An aspartate sits where a loop meets a short hydrophobic strand in CTP synthetase from Halobacteria, the target of this 65-residue minibinder. The structures are computed rather than measured, so read every effect on binding as a prediction.

Target sequence: MTVLITGPDEDGLGDALTDLGIDLVRLNGVATRDSIVDAGIDSADTLVLTDMDDASIIPVAREENPEVRIVTYSRDSLPEYARGQTDLAVDPALLTADVVAEELAEQ

Starting binder, the first running best: SAAEREVVRLFLKLGALLRKYGDPEIDASHVYAVAEAMRMLRNGESAEATVAMLRRALDKYRPLQ

Predicted starting complex, target first:
Amino acid sequence: MTVLITGPDEDGLGDALTDLGIDLVRLNGVATRDSIVDAGIDSADTLVLTDMDDASIIPVAREENPEVRIVTYSRDSLPEYARGQTDLAVDPALLTADVVAEELAEQ
Amino acid sequence: SAAEREVVRLFLKLGALLRKYGDPEIDASHVYAVAEAMRMLRNGESAEATVAMLRRALDKYRPLQ
């Protein structure tokens, strides 16, 4: 299982996934079509976003991989244009990184 | 907790229906169910109550599952 993560990991979802043995690719900088393609979005199982300023990448990721699970893990609200294209939008205050990571790793 | 993991599992099932069918009615149901689940948890409702709501949302799409 390969997971791409973009944005800061201050709430620990990326670390929790790594602790479970998931192959985690961390994107640095602004998420763009080129950067997610270079990171392997076409073969990734899941894309995690923690910075809603990058939410415009969600429709791009869906175009590049129609099967990818798209998960947001942020205290900020998901913009309306992305809500129909995101599998899971979780507020870290309500569901912990461990709970989310364990379920992602099982499916 | 096991109930909290079930909340996440049911979210992922709704997301899979969204990806597979891409229907505006499924899109609207998914957006509503996710927002309602977060609202329930934020208001201190139990994870079990949230699971029950999500299962009812999925029941609308039982023939597609």
């Amino acid at each position: 299982m390969t997971v791409l993560i973009t944005g800061p990991d201050e709430d620990g979802l990326g670390d929790a996934l790594t602790d479970l043995g998931i192959d985690l690719v961390r994107l640095n900088g602004v998420a763009t079509r080129d950067s997610i393609v270079d990171a392997g979005i076409d073969s990734a199982d899941t894309l995690v976003l923690t910075d809603m300023d990058d939410a415009s990448i969600i429709p791009v990721a869906r175009e590049e991989n129609p099967e990818v699970r798209i998960v947001t893990y942020s205290r900020d609200s998901l913009p309306e244009y992305a809500r129909g294209q995101t599998d899971l939008a979780v507020d870290p205050a309500l569901l912990t990184a461990d709970v989310v990571a364990e379920e992602l790793a099982e499916q | 907790s096991a109930a909290e993991r079930e909340v996440v599992r049911l979210f992922l099932k709704l997301g899979a229906l969204l990806r597979k069918y891409g229907d505006p009615e499924i899109d609207a149901s998914h957006v509503y169910a996710v927002a309602e689940a977060m609202r329930m948890l934020r208001n201190g409702e139990s994870a079990e109550a949230t699971v029950a709501m999500l299962r009812r949302a999925l029941d609308k799409y039982r023939p597609l599952q």

Trial 1. What happens on changing Met38 to Gly in the binder's second helix?

Result: The variant ranks far worse. Met38 rests against target Leu94, whereas the glycine variant cannot be placed reliably on the target. Glycine removes a hydrophobic side chain and tends to loosen helices, and either effect could be responsible.

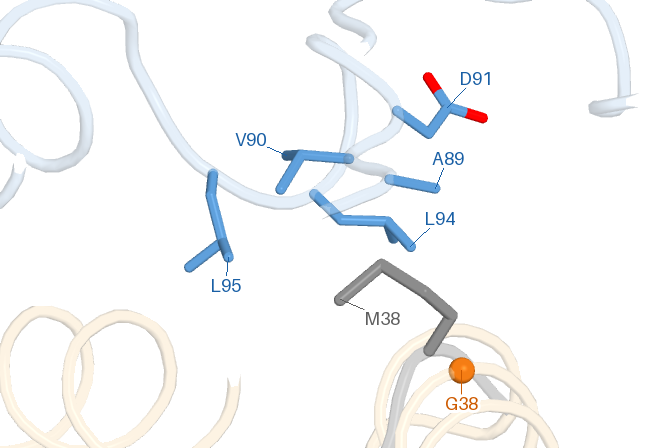
Met38 to Gly, with the old side chain gray, the new residue orange, and target residues including Val90, Leu94 and Leu95 blue. Throughout, dashed lines are the polar contacts of just the one model drawn; the description keeps to bonds found in a majority of the models.

Trial 2. How does Arg9 to Lys, in the binder's first helix, fare?

Result: The replacement is predicted to be neutral and is not kept. Arginine lies against target Glu103, while lysine keeps the positive charge but only grazes it, suggesting that this packing contributes little.

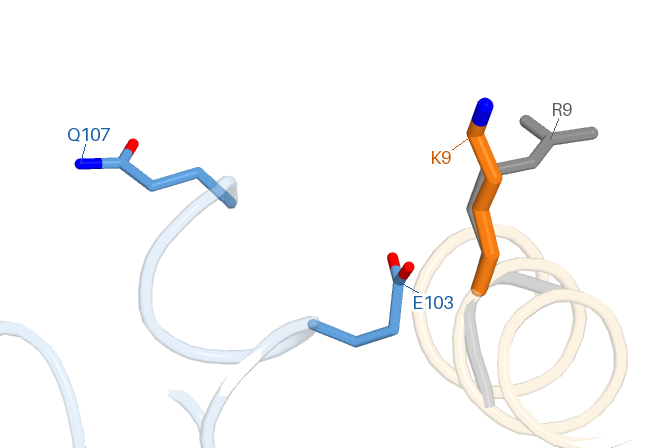
Arg9 to Lys, beside target Glu103 and Gln107.

Trial 3. What does Glu4 to Ala do near the start of the first helix?

Result: Predicted binding is about the same, and Glu4 stays. Glutamate touches target Leu95 and Val99; alanine reaches only Val99, so the Leu95 contact seems dispensable here.

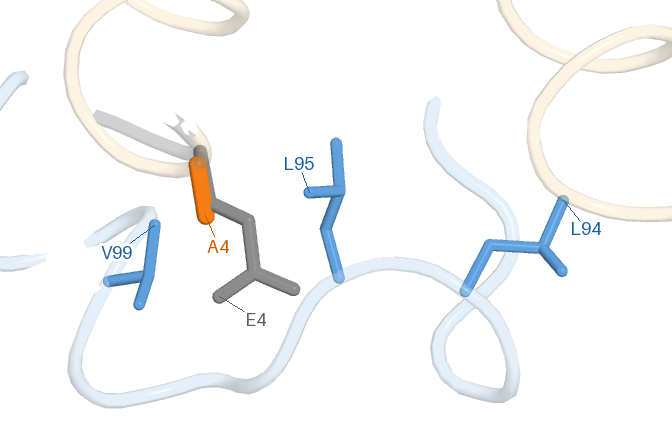
Glu4 to Ala, with target Leu94, Leu95 and Val99.

Trial 4. What follows from Asp27 to Glu in the second helix?

Result: This is a better predicted binder and becomes the running best. Aspartate scarcely reaches Gly84 in a target loop, while glutamate settles against it. The charge is unchanged, so the added length probably accounts for the gain.

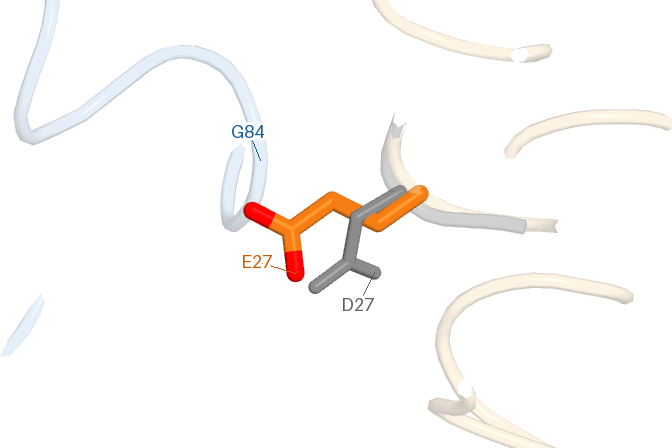
Asp27 to Glu, next to target Gly84.

Trial 5. How does the binder respond to Arg19 to Trp in the first helix?

Result: Predicted binding is far weaker, so Arg19 stays. Arginine forms a salt bridge with target Asp87, despite lying near the like charge of target Arg62. Tryptophan retains contact with Arg62 but loses Asp87, and binder His30 loses its hydrogen bond to the backbone of target Thr86. The lost polar contacts appear to outweigh any relief from repulsion.

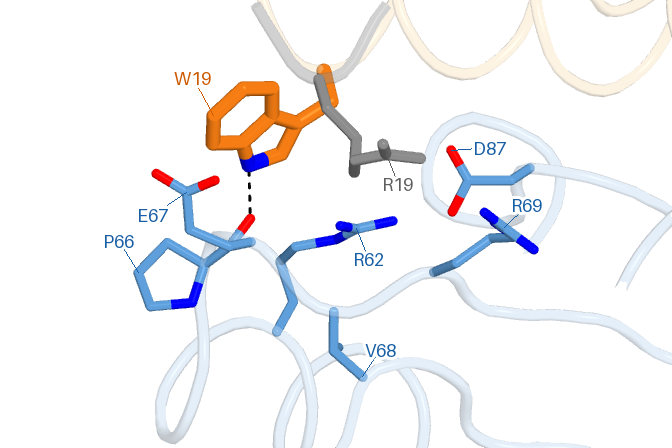
Arg19 to Trp, among target residues including Arg62, Glu67 and Asp87.

Trial 6. What is the effect of Val34 to Asn in the second helix?

Result: The replacement is predicted to be beneficial and joins Glu27 in the running best. Valine hardly meets target Ala89; asparagine fits against it and hydrogen-bonds to its backbone. Pairing an amide with this strand likely more than offsets the loss of contact between binder Leu18 and target Gly84.

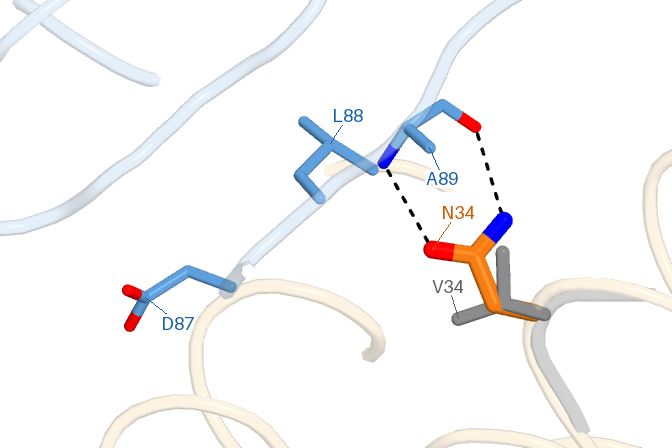
Val34 to Asn, alongside target Asp87, Leu88 and Ala89.

Trial 7. With Asn34 present, what does Glu27 to Asp do?

Result: It ranks worse, and Glu27 remains. The shorter side chain again falls almost out of reach of target Gly84, in agreement with trial 4.

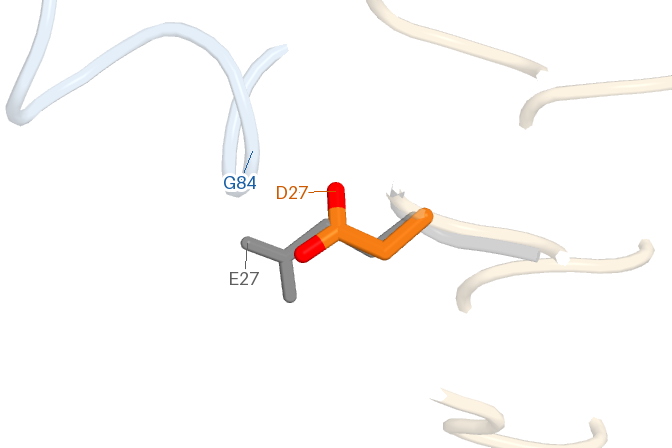
Glu27 to Asp, near target Gly84.

Trial 8. What comes of combining Val8 to Lys and Gly15 to Lys in the first helix?

Result: The pair is predicted to be strongly deleterious and is dropped. Val8 sits against target Val100 and Glu103, and Gly15 just brushes target Asp87. The variant has no dependable modelled placement, so its contacts are unknown. Long, charged side chains may crowd the interface, but this trial cannot divide the blame.

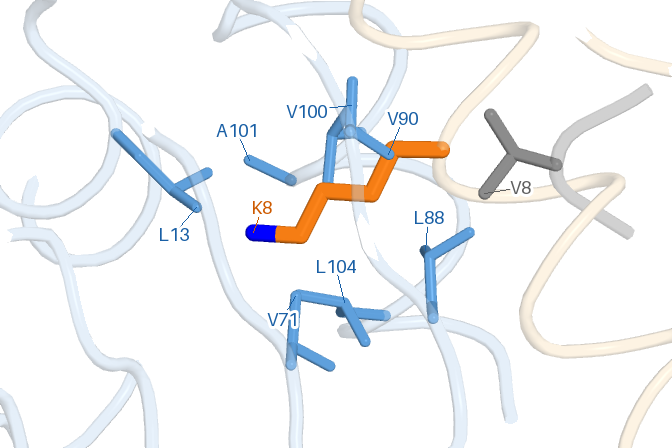
Val8 to Lys, with the variant laid onto the earlier design's pose, near target Leu88, Val90, Val100 and Leu104.

Trial 9. How do Glu27 to Thr and His30 to Arg work together in the second helix?

Result: The ranking is essentially unchanged, and neither is kept. Threonine maintains contact with target Gly84. His30 hydrogen-bonds to the target backbone at Asp87, and arginine extends this to Arg83 and Thr86, while binder Arg19 loses its packing against Asp87. Extra hydrogen bonds need not strengthen predicted binding.

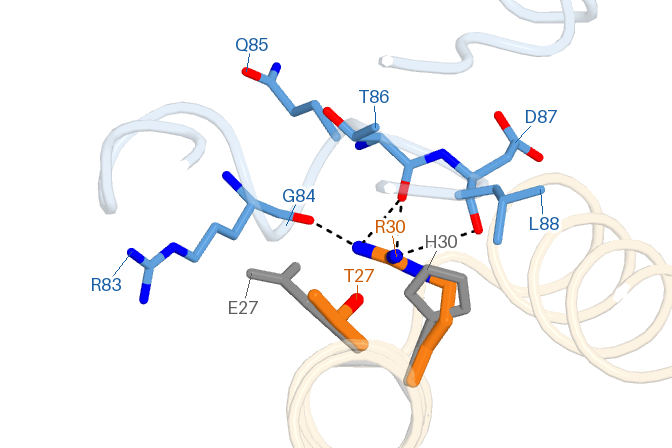
Glu27 to Thr and His30 to Arg, with target Arg83, Gly84, Thr86 and Asp87.

Trial 10. What about Glu27 to Tyr together with Met38 to Phe?

Result: The variant is a poorer predicted binder and is set aside. Tyrosine still meets target Gly84. Phenylalanine keeps methionine's contacts with target Val90 and Leu94 and adds Asp91 and Leu95. Binder Arg5 and Leu18 also gain contacts, but Asn34 loses its packing against target Ala89. The rings may disturb the fit, though neither is tested alone.

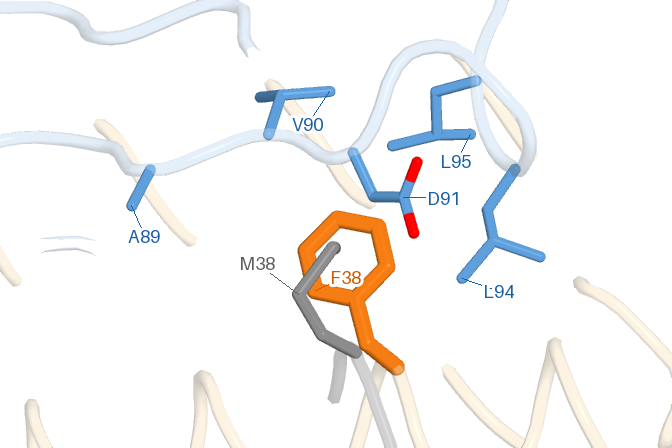
Met38 to Phe, facing target Val90, Asp91, Leu94 and Leu95.

Trial 11. Where does Leu12 to Ile, in the first helix, leave the design?

Result: The replacement is predicted to be harmless, but is not adopted. Leucine here contacts target Glu103 and Leu104. Isoleucine adds target Leu88 and Gln107, while binder Glu4 loses target Val99. Either hydrophobic shape seems to suit this patch.

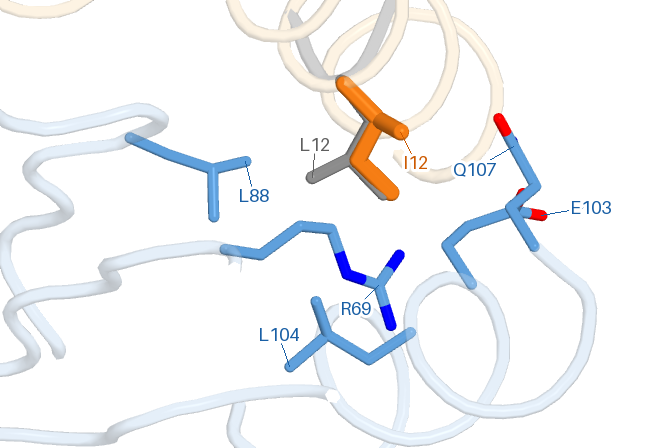
Leu12 to Ile, with target Leu88, Glu103, Leu104 and Gln107.

Trial 12. How does Glu27 to Phe compare with the running best?

Result: Predicted binding is weaker, and Glu27 is retained. Phenylalanine also lies against target Gly84, and binder Leu18 regains contact there, so the contacts do not explain the decline.

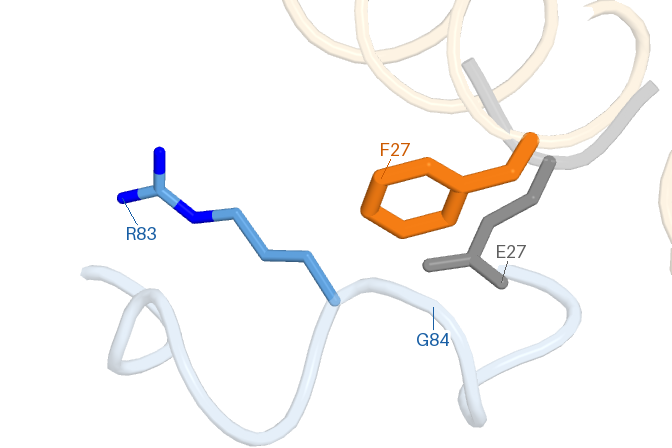
Glu27 to Phe, beside target Arg83 and Gly84.

Trial 13. What does Glu27 to His bring?

Result: It is predicted to be harmful and is discarded. Histidine makes only glancing contact with target Gly84 and, like aspartate, may suffer from losing the packing that glutamate provides.

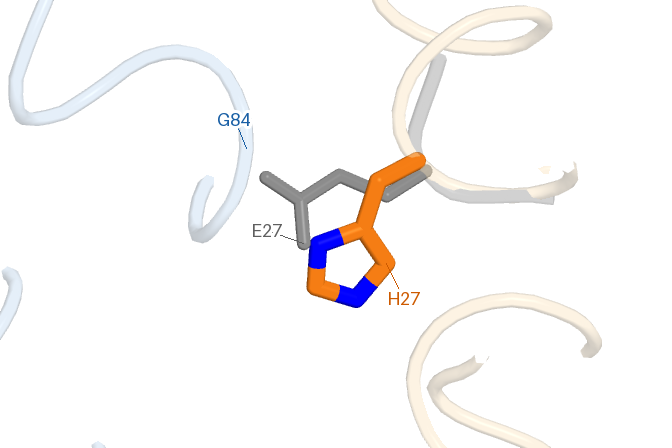
Glu27 to His, with target Gly84.

Trial 14. How does Glu27 to Thr fare by itself?

Result: It ranks about level with the running best, which stands. Threonine preserves the contact with target Gly84, and binder Arg5 gains one with target Glu102. A negative charge therefore seems unnecessary at position 27.

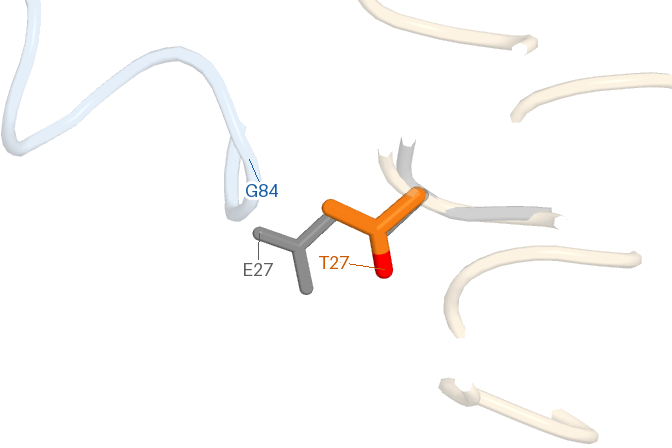
Glu27 to Thr, next to target Gly84.

Trial 15. What happens with Gly15 to Lys alone?

Result: This is a far poorer predicted binder, so Gly15 stays. Lysine presses against target Asp87, which glycine only skims. However, binder Leu12 loses target Glu103 and Leu104, and binder Arg19 loses its packing against target Arg62. Despite its suitable charge, lysine probably wedges the surfaces apart. That could account for trial 8, leaving the effect of Lys8 unknown.

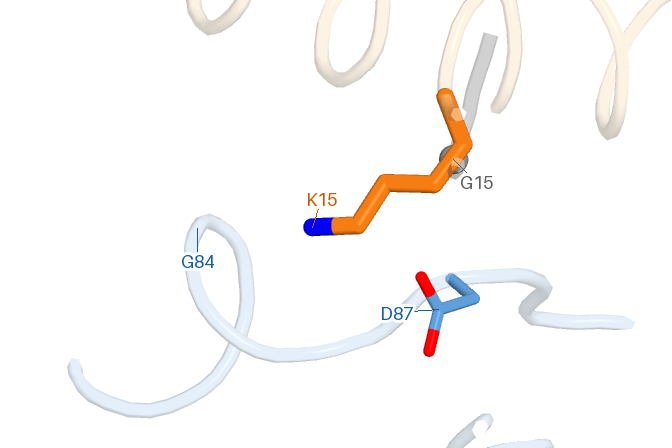
Gly15 to Lys, near target Gly84 and Asp87.

Trial 16. What do Arg9 to Leu and Phe11 to Ile do together in the first helix?

Result: Predicted binding is far stronger, and both enter the running best. Leucine, like arginine, only brushes target Glu103 and Gln107, and isoleucine takes over phenylalanine's contact with target Leu88. Binder Arg5 gains packing against target Glu102, while binder Leu12 loses target Glu103. These modest shifts do not explain so large a gain, and neither replacement can be credited alone.

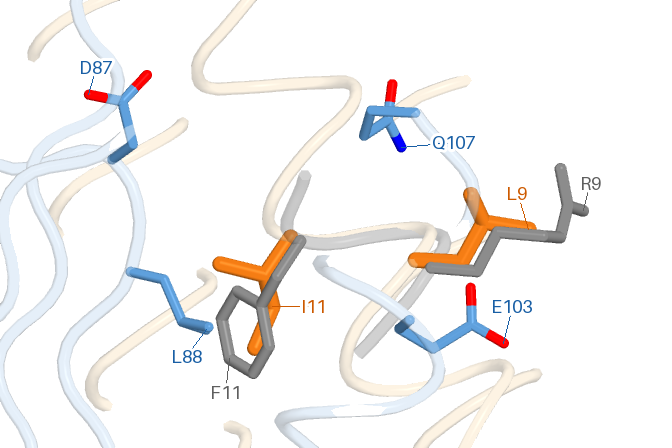
Arg9 to Leu and Phe11 to Ile, with target Asp87, Leu88, Glu103 and Gln107.

Trial 17. What is the effect of Ser29 to Asp in the second helix?

Result: The replacement is predicted to be neutral and is not carried forward. Neither residue makes a lasting contact with the target, which probably explains the indifference.

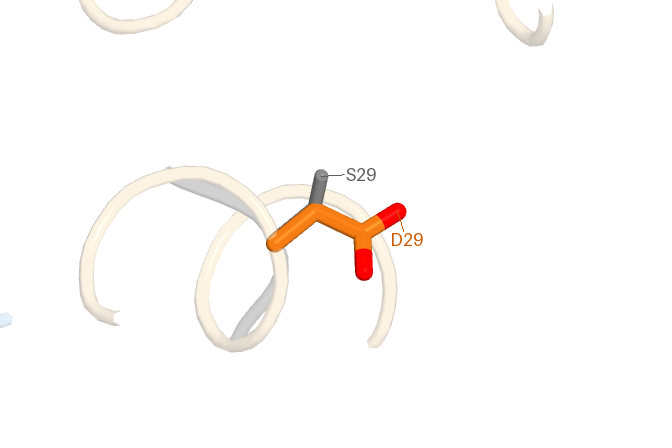
Ser29 to Asp, with no target residue close enough to be drawn.

The best design overall comes from trial 16 and ranks far better than the start. It carries Arg9 to Leu, Phe11 to Ile, Asp27 to Glu and Val34 to Asn.

Final sequence: SAAEREVVLLILKLGALLRKYGDPEIEASHVYANAEAMRMLRNGESAEATVAMLRRALDKYRPLQ

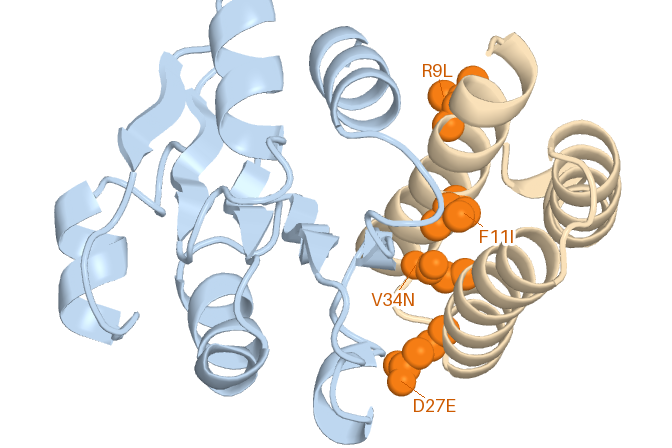
The whole final complex, with the target pale blue, the binder pale orange and the side chains that differ from the start as orange spheres.

Against this target, the predictions favor hydrophobic packing joined to well-placed polar contacts. Binder Ile11 and Leu12 cover target Leu88, with Leu12 also reaching Leu104, while binder Met38 and Leu41 cover the patch formed by target Val90, Leu94 and Leu95. Position 12 accepts leucine or isoleucine, and Leu9 and Ile11 are favored as a pair.

Among polar residues, the predictions favor binder Arg19 for its salt bridge to target Asp87, and Asn34 for its hydrogen bond to the backbone of target Ala89. Binder His30 also bonds to the target backbone, and Arg5 and Arg42 form salt bridges with target Glu102 and Asp91, though those arginines go untested. Position 27 does best with a non-aromatic side chain that reaches target Gly84, either glutamate or threonine.

The replacements to avoid are aspartate or an aromatic ring at binder position 27 and, above all, lysine in the space left by Gly15, tryptophan in place of Arg19, and glycine in place of Met38.